Biochemist: Which surface of the target, the Methylobacterium flagellar protein FlbT, does this nanobody cover?

Target: MALKLTIRPGETVYINGAEICNAGSGVSLVIKNHCRILRESEMIRESEATSPCSKMVFALQQIVLKENPFEELNELSRLAVQILQAMPSAAPQILEIQQLLSEKKTHVAFKKGKALMVLEAECFREAAAGRTTMG

Starting nanobody: QVQLVESGGGLVQAGGSLRLSCTASGYFFSEYIMAWYRQAPGKERELVAAILGSGKKLYADSVKGRFTISRDNTKNTVSLQMDSLKPEDTAVYYCNALVRLRGSRTYGFFWGQGTQVTVSS

Computed backbone of the complex, before any changes:
């Protein structure tokens, strides 16, 4: 499988754990075999991982990038329990993420984790609306 | 160490019924979710049904009204009653559970080995 990767000037991508920033003109690369890759624009910073779902997203991006993400997988399982206790409606998403990881579809799992953050934000907004209406 | 063991698979004619069981063993605390997935030849593995620690049940649209998930916490067993079976239900069925390991705050997802269900017309 070949992946065509276009990197704009100043853009940072992570490939197999290497942090690569294009210091020059735009470039198109063909990656001819499997690699662990994420664009910086897809990622969240550790400082932004303040909620259970955002912490899960941070763990997932590390799982995409790292060769041996044992600690991140353990953290993901702990966060899954925390999320299910606070937000039981997230069960389908948690189960889908786990299934994808078991099939080594780590990048897809990461994207599903980001979608779960949207659901968490909606849940927070609904709770805040309820608190506001209590008077 | 948690081990999940599935049973109850087999060959059945369309319109028939099967009951799958998944028994969890090892050290764990009972705040967990248990789920059944299936994977047909050439297809992605998909969620079929799940039961949460609260007792809430989830079903895929394709099995609603035909399949019933249930749990016996005294035996750490989850069952999937499959009625009105169709050839499209033919797949390997996998049990998956999120459990807490006894004596720690450690959690984990565990998979069974799978059991074949074949529905003939």
């Amino acid at each position: 499988m070949a992946l065509k990767l276009t990197i704009r000037p100043g853009e940072t991508v992570y490939i197999n754990g290497a942090e690569i920033c294009n210091a020059g003109s735009g470039v198109s690369l063909v990656i001819k075999n499997h690699c662990r890759i994420l664009r910086e624009s897809e990622m969240i910073r550790e400082s932004e991982a303040t909620s259970p779902c955002s912490k899960m997203v941070f763990a997932l991006q590390q799982i995409v990038l790292k060769e041996n993400p044992f600690e991140e997988l353990n953290e993901l399982s702990r966060l899954a329990v925390q999320i299910l206790q606070a937000m039981p409606s997230a069960a389908p998403q948690i189960l889908e993420i786990q299934q994808l990881l078991s099939e080594k579809k780590t990048h897809v799992a990461f994207k599903k984790g980001k979608a779960l953050m949207v659901l968490e934000a909606e849940c927070f907004r609904e709770a805040a609306a309820g608190r506001t209406t209590m008077g | 160490q948690v081990q999940l063991v599935e049973s109850g698979g087999g060959l059945v004619q369309a319109g028939g019924s099967l009951r799958l069981s998944c028994t969890a063993s090892g050290y764990f605390f009972s705040e967990y979710i248990m789920a059944w997935y299936r994977q047909a030849p050439g297809k992605e593995r998909e969620l079929v049904a799940a039961i949460l620690g609260s007792g809430k049940k989830l079903y895929a649209d394709s099995v609603k009204g035909r399949f019933t998930i249930s749990r016996d916490n005294t035996k750490n067993t989850v069952s999937l009653q499959m009625d009105s079976l169709k050839p499209e239900d033919t797949a390997v069925y996998y049990c998956n559970a999120l459990v807490r390991l006894r004596g720690s705050r450690t959690y984990g997802f565990f998979w069974g080995q799978g059991t074949q269900v074949t529905v003939s017309s």

Structural biologist: A helical face, where hydrophobic target residues such as V81 and L95 lie beside polar Q98 and Q99. Numbering is sequential along each chain, without an antibody scheme. All structures and binding effects here are a prediction model's presumably reasonable guesses, not measurements.

Biochemist: What does T106->I/F109->W in CDR3 do?

Structural biologist: Predicted binding is improved, making this variant the reference for comparison. F109 rests against target A80 and Q98, whereas W109 meets I94, L95 and Q98. I106 grazes target N74, which also gains a hydrogen bond from the backbone of binder Y107. The larger ring plausibly suits the hydrophobic patch, but neither substitution is isolated.

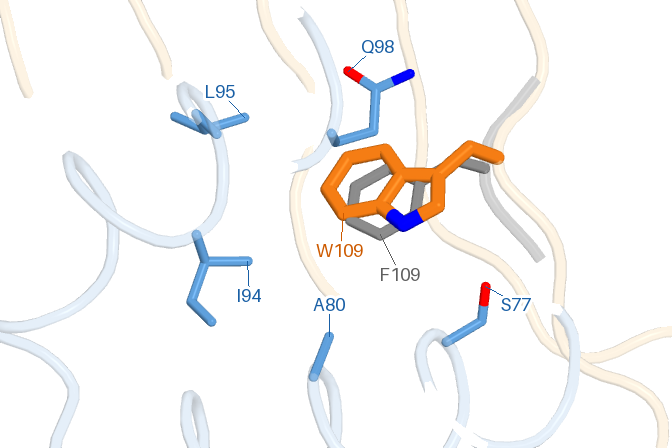
F109->W, old side chain gray and new orange, with target I94, L95 and Q98 in blue. Only one of the repeated predictions is pictured each time, with dashes for its possible hydrogen bonds; a bond that most other predictions lack is treated as absent in the text.

Biochemist: And I33->R/L98->Y?

Structural biologist: Predicted affinity falls sharply. In the reference, CDR1's I33 touches target L84 and L95, and CDR3's L98 touches A80 and V81. The variant docks differently, with both new residues against target F124 and Y98 hydrogen-bonding to E120. Charge and bulk may fit the original hydrophobic site poorly.

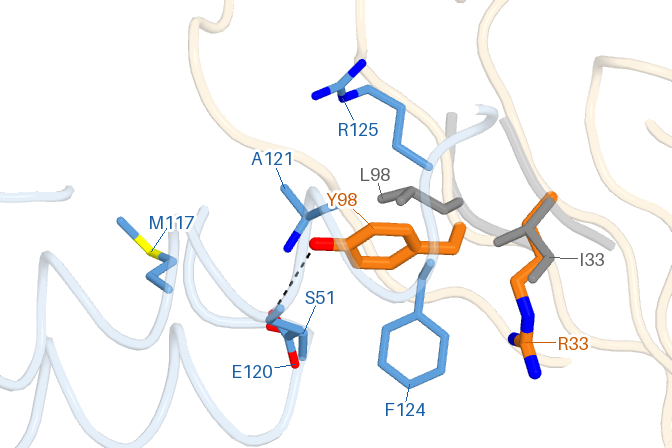
I33->R/L98->Y near target E120, A121 and F124, with the old binder laid onto the new pose.

Biochemist: What about K56->H/W109->T?

Structural biologist: The predicted effect is strongly negative, and the nanobody cannot be placed reliably. CDR2's K56 only brushes target P88 and S89, so losing the tryptophan's packing seems the likelier cause, though either could contribute.

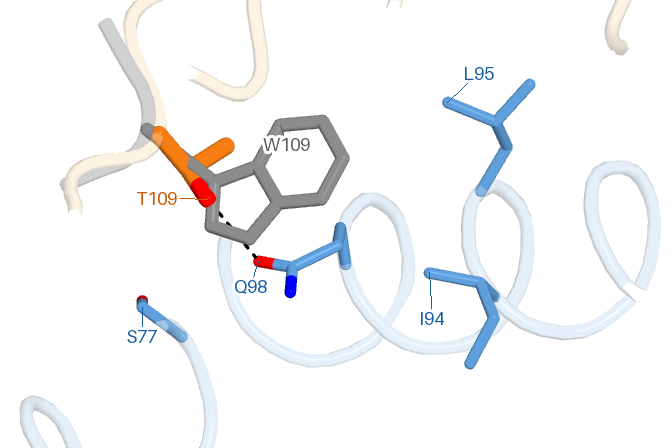
W109->T beside target I94, L95 and Q98.

Biochemist: How does R105->N/Y107->L fare?

Structural biologist: Predicted binding is greatly reduced, with no dependable docking. In CDR3, R105 merely skims target N74, while Y107 lies across S77, R78 and V81. Leucine may fit that stretch badly, but the paired substitution leaves this uncertain.

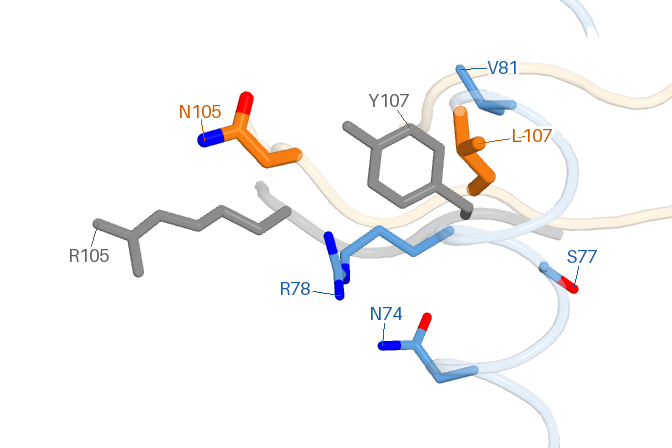
R105->N/Y107->L laid onto the earlier pose, near target N74, S77, R78 and V81.

Biochemist: And L52->V in CDR2?

Structural biologist: Predicted affinity falls. Leucine sits against target P88 and A91, which valine hardly reaches. Both are hydrophobic, so length probably matters.

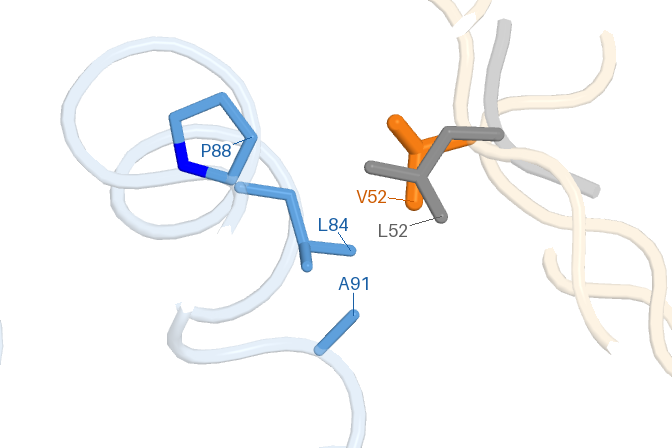
L52->V with target L84, P88 and A91.

Biochemist: What happens with Y32->L in CDR1?

Structural biologist: Predicted binding is reduced. Tyrosine covers target V81, leucine only grazes it, and binder L98 also loses its contacts with target A80 and V81. The ring may help seat its neighbors.

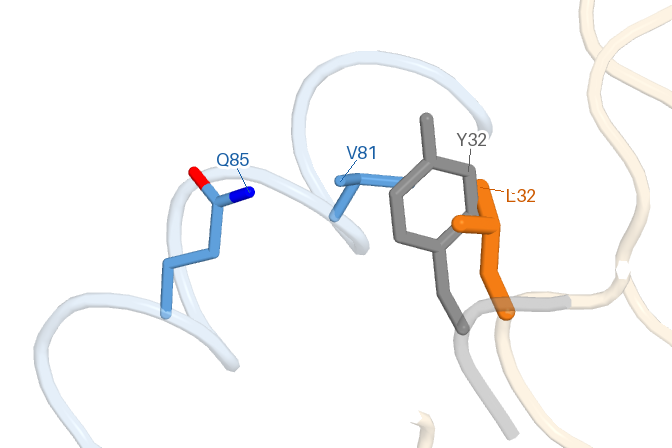
Y32->L near target V81 and Q85.

Biochemist: And Y32->T/R105->S?

Structural biologist: The predicted effect is negative. T32 keeps no stable contact, while position 105 trades a faint touch on target N74 for one on R78. Uncovering target V81 would fit the leucine result, although S105 may contribute.

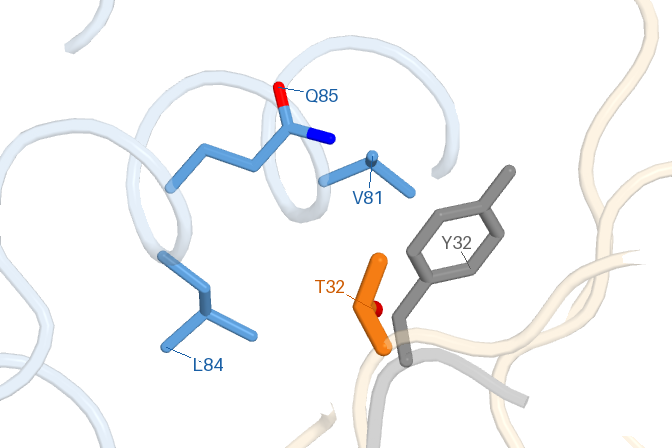
Y32->T with target V81, L84 and Q85.

Biochemist: What does L98->F do?

Structural biologist: Predicted affinity falls steeply, and no trustworthy pose emerges. Phenylalanine remains hydrophobic, so I infer that its rigid ring is too bulky for the space leucine fills against target A80 and V81.

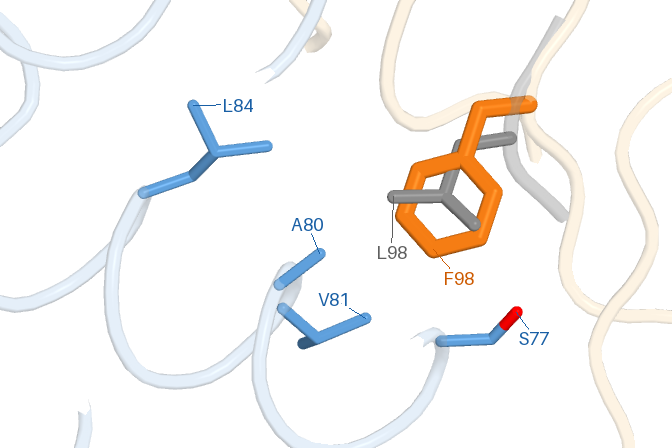
L98->F beside target S77, A80, V81 and L84.

Biochemist: And L58->F in CDR2?

Structural biologist: Predicted affinity rises, so F58 joins I106 and W109 in the reference. The ring keeps leucine's contacts with target A91 and P92 and extends to S89, probably covering this surface more fully. Elsewhere, binder A35 gains contact with target L95, while binder L52 and L98 lose target A91 and A80, respectively.

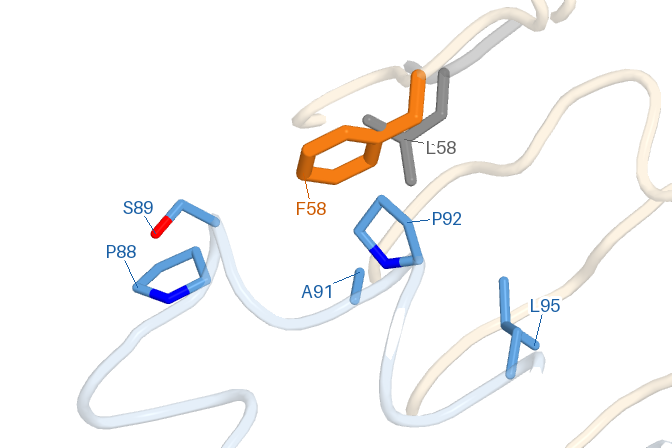
L58->F with target S89, A91 and P92.

Biochemist: How about Y32->W/L98->F?

Structural biologist: Predicted binding is much reduced. Both positions let go of target V81: W32 finds no lasting partner, and F98 shifts to target S77. Binder Y107 also loses its backbone hydrogen bond to target N74. Larger rings seem to disturb the packing here.

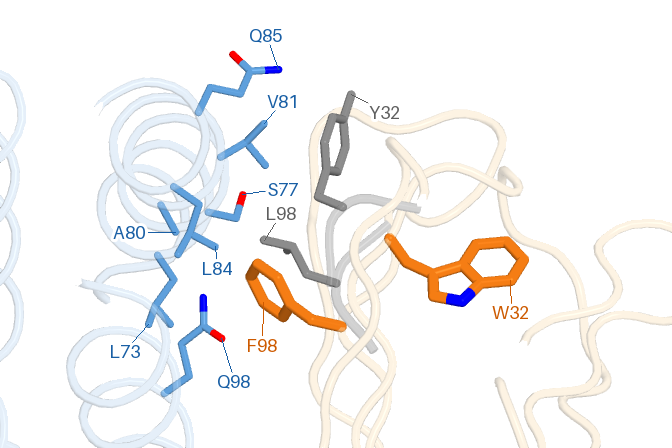
Y32->W/L98->F around target S77, A80 and V81.

Biochemist: And F58->A?

Structural biologist: The predicted effect is strongly negative. The contacts with target S89, A91 and P92 disappear, presumably because a methyl group cannot span the gap.

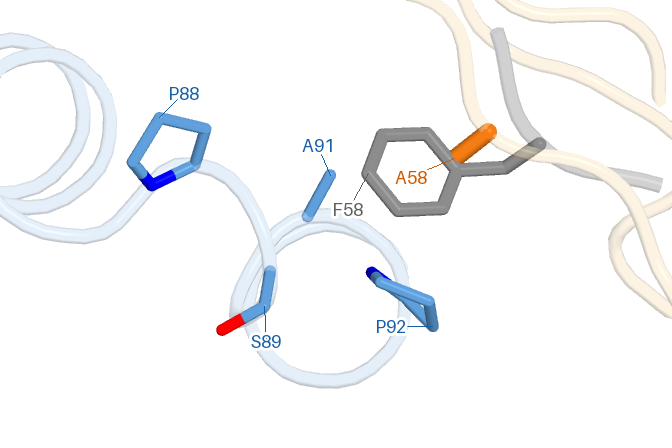
F58->A facing target S89, A91 and P92.

Biochemist: What comes of L98->W/W109->N?

Structural biologist: Predicted affinity falls a long way. W98 spreads over target L76, S77, A80, I94 and Q98, and both new side chains hydrogen-bond to Q98. However, target L95 loses binder I33 and W109, and target V81 loses binder Y32. The new contacts apparently cannot replace that hydrophobic packing.

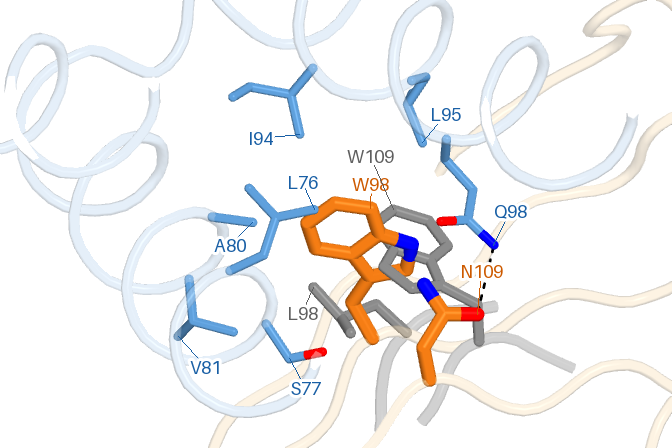
L98->W/W109->N among target A80, V81, I94, L95 and Q98.

Biochemist: And Y32->R/F58->Y?

Structural biologist: Predicted binding is sharply reduced. Y58 retains phenylalanine's contacts and adds hydrogen bonds to the target backbone at P88 and S89, but R32 loses target V81. That makes the arginine the likelier cause, though tyrosine's own effect is unknown.

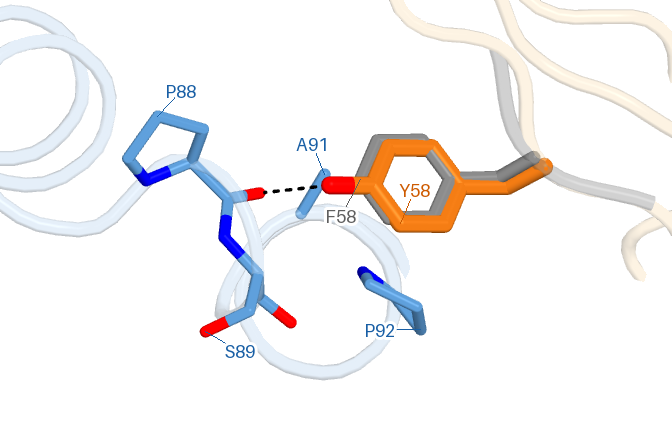
F58->Y beside target P88, S89, A91 and P92.

Biochemist: What about A50->D/F58->L?

Structural biologist: The predicted effect is heavily negative, with no convincing placement. CDR2's A50 lightly touches target L95, so aspartate would bring charge to a hydrophobic spot. Restoring L58 undoes an earlier gain, but earlier designs dock with it, which points to D50 for the lost pose.

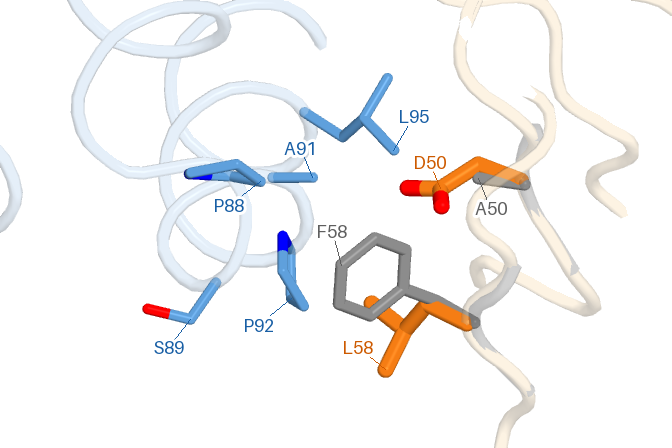
A50->D/F58->L laid onto the earlier pose, near target A91, P92 and L95.

Biochemist: And Y107->P/G108->L?

Structural biologist: Predicted binding is improved, and this becomes the reference. P107 keeps the contacts with target S77, R78 and V81 but lacks the backbone hydrogen bond to N74. Position 108 makes no consistent contact before or after. Binder I106 now settles against target N74, and framework W111 against target Q99. Adding proline and removing glycine may stiffen the loop helpfully, but their shares cannot be separated.

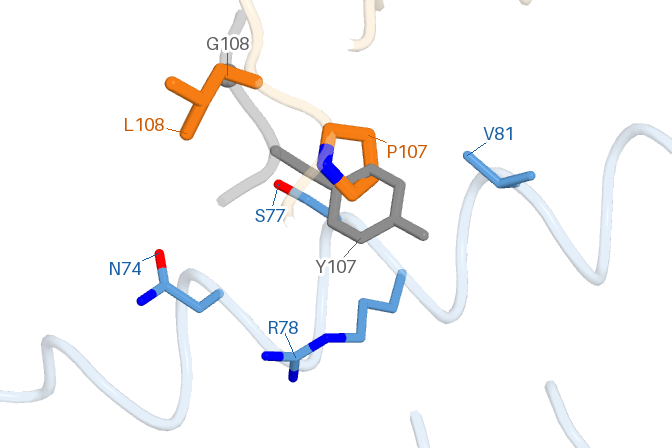
Y107->P/G108->L with target N74, S77, R78 and V81.

Biochemist: What does Y32->W do alone?

Structural biologist: Predicted affinity falls drastically, and the docking becomes unreliable. Tyrosine's fit against target V81 probably depends on its shape, since another aromatic cannot replace it.

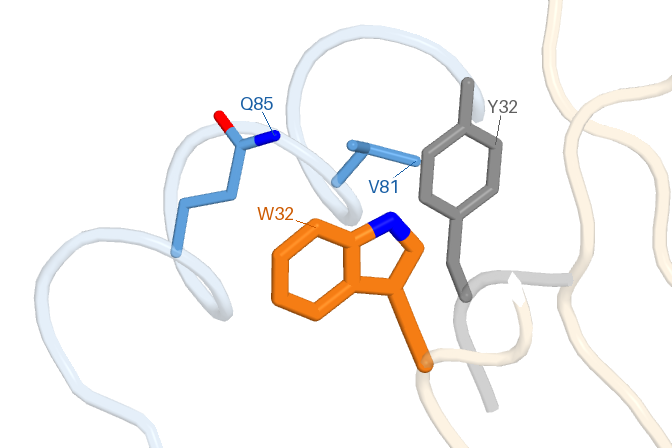
Y32->W near target V81 and Q85.

Biochemist: And K56->E?

Structural biologist: Predicted binding is greatly reduced. K56 leans on target P88 in the reference; glutamate loses that contact, and binder W111 loses target Q99. Charge reversal may matter, but the contacts do not explain so large an effect.

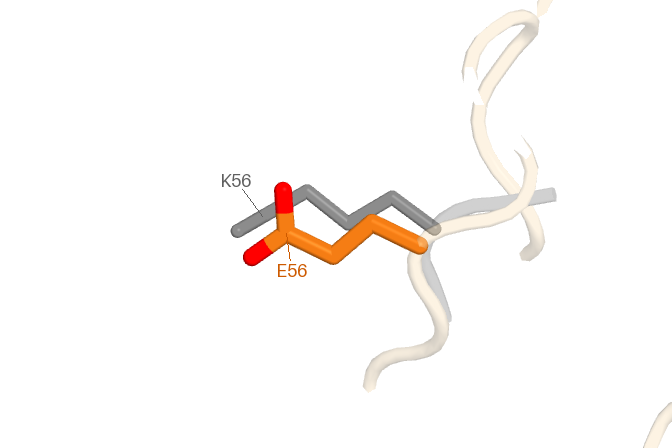
K56->E, with the old binder laid onto the new pose.

Biochemist: Which design is best overall?

Structural biologist: The one carrying L58->F/T106->I/Y107->P/G108->L/F109->W. Its predicted binding is greatly improved over the start, and its interface is modelled with confidence.

Final nanobody: QVQLVESGGGLVQAGGSLRLSCTASGYFFSEYIMAWYRQAPGKERELVAAILGSGKKFYADSVKGRFTISRDNTKNTVSLQMDSLKPEDTAVYYCNALVRLRGSRIPLWFWGQGTQVTVSS

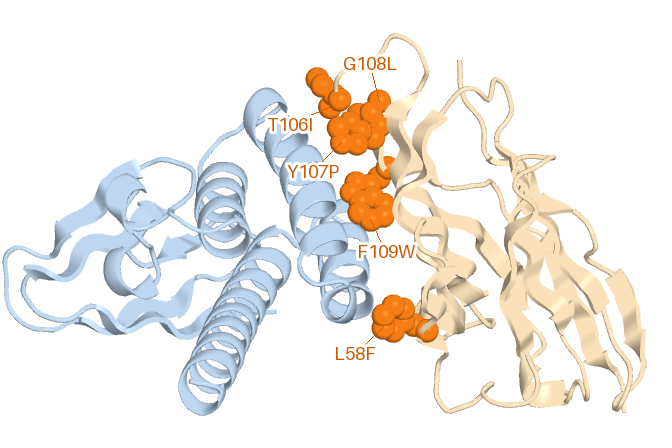
The final complex, target pale blue and binder pale orange, with side chains that differ from the start as orange spheres.

Biochemist: So what does this target want from a binder?

Structural biologist: The predictions favor closely fitted hydrophobic packing. Target L95 is surrounded by binder I33, A35, L47 and a large aromatic, W109. Around target V81, they favor tyrosine at binder position 32, leucine at 98, and proline at 107 flanked by I106 and L108. Along target P88 to P92, they favor the reach of binder L52, lysine at 56 and phenylalanine at 58. Framework Y37 and the R45 backbone supply hydrogen bonds, though no variant tests them.

They disfavor shortening binder residues 52 or 58, putting aromatics at 98, replacing Y32 and reversing the charge at 56. Paired substitutions also caution against small polar residues at 109 and charges near target L95, and suggest that extra hydrogen bonds do not make up for lost hydrophobic packing.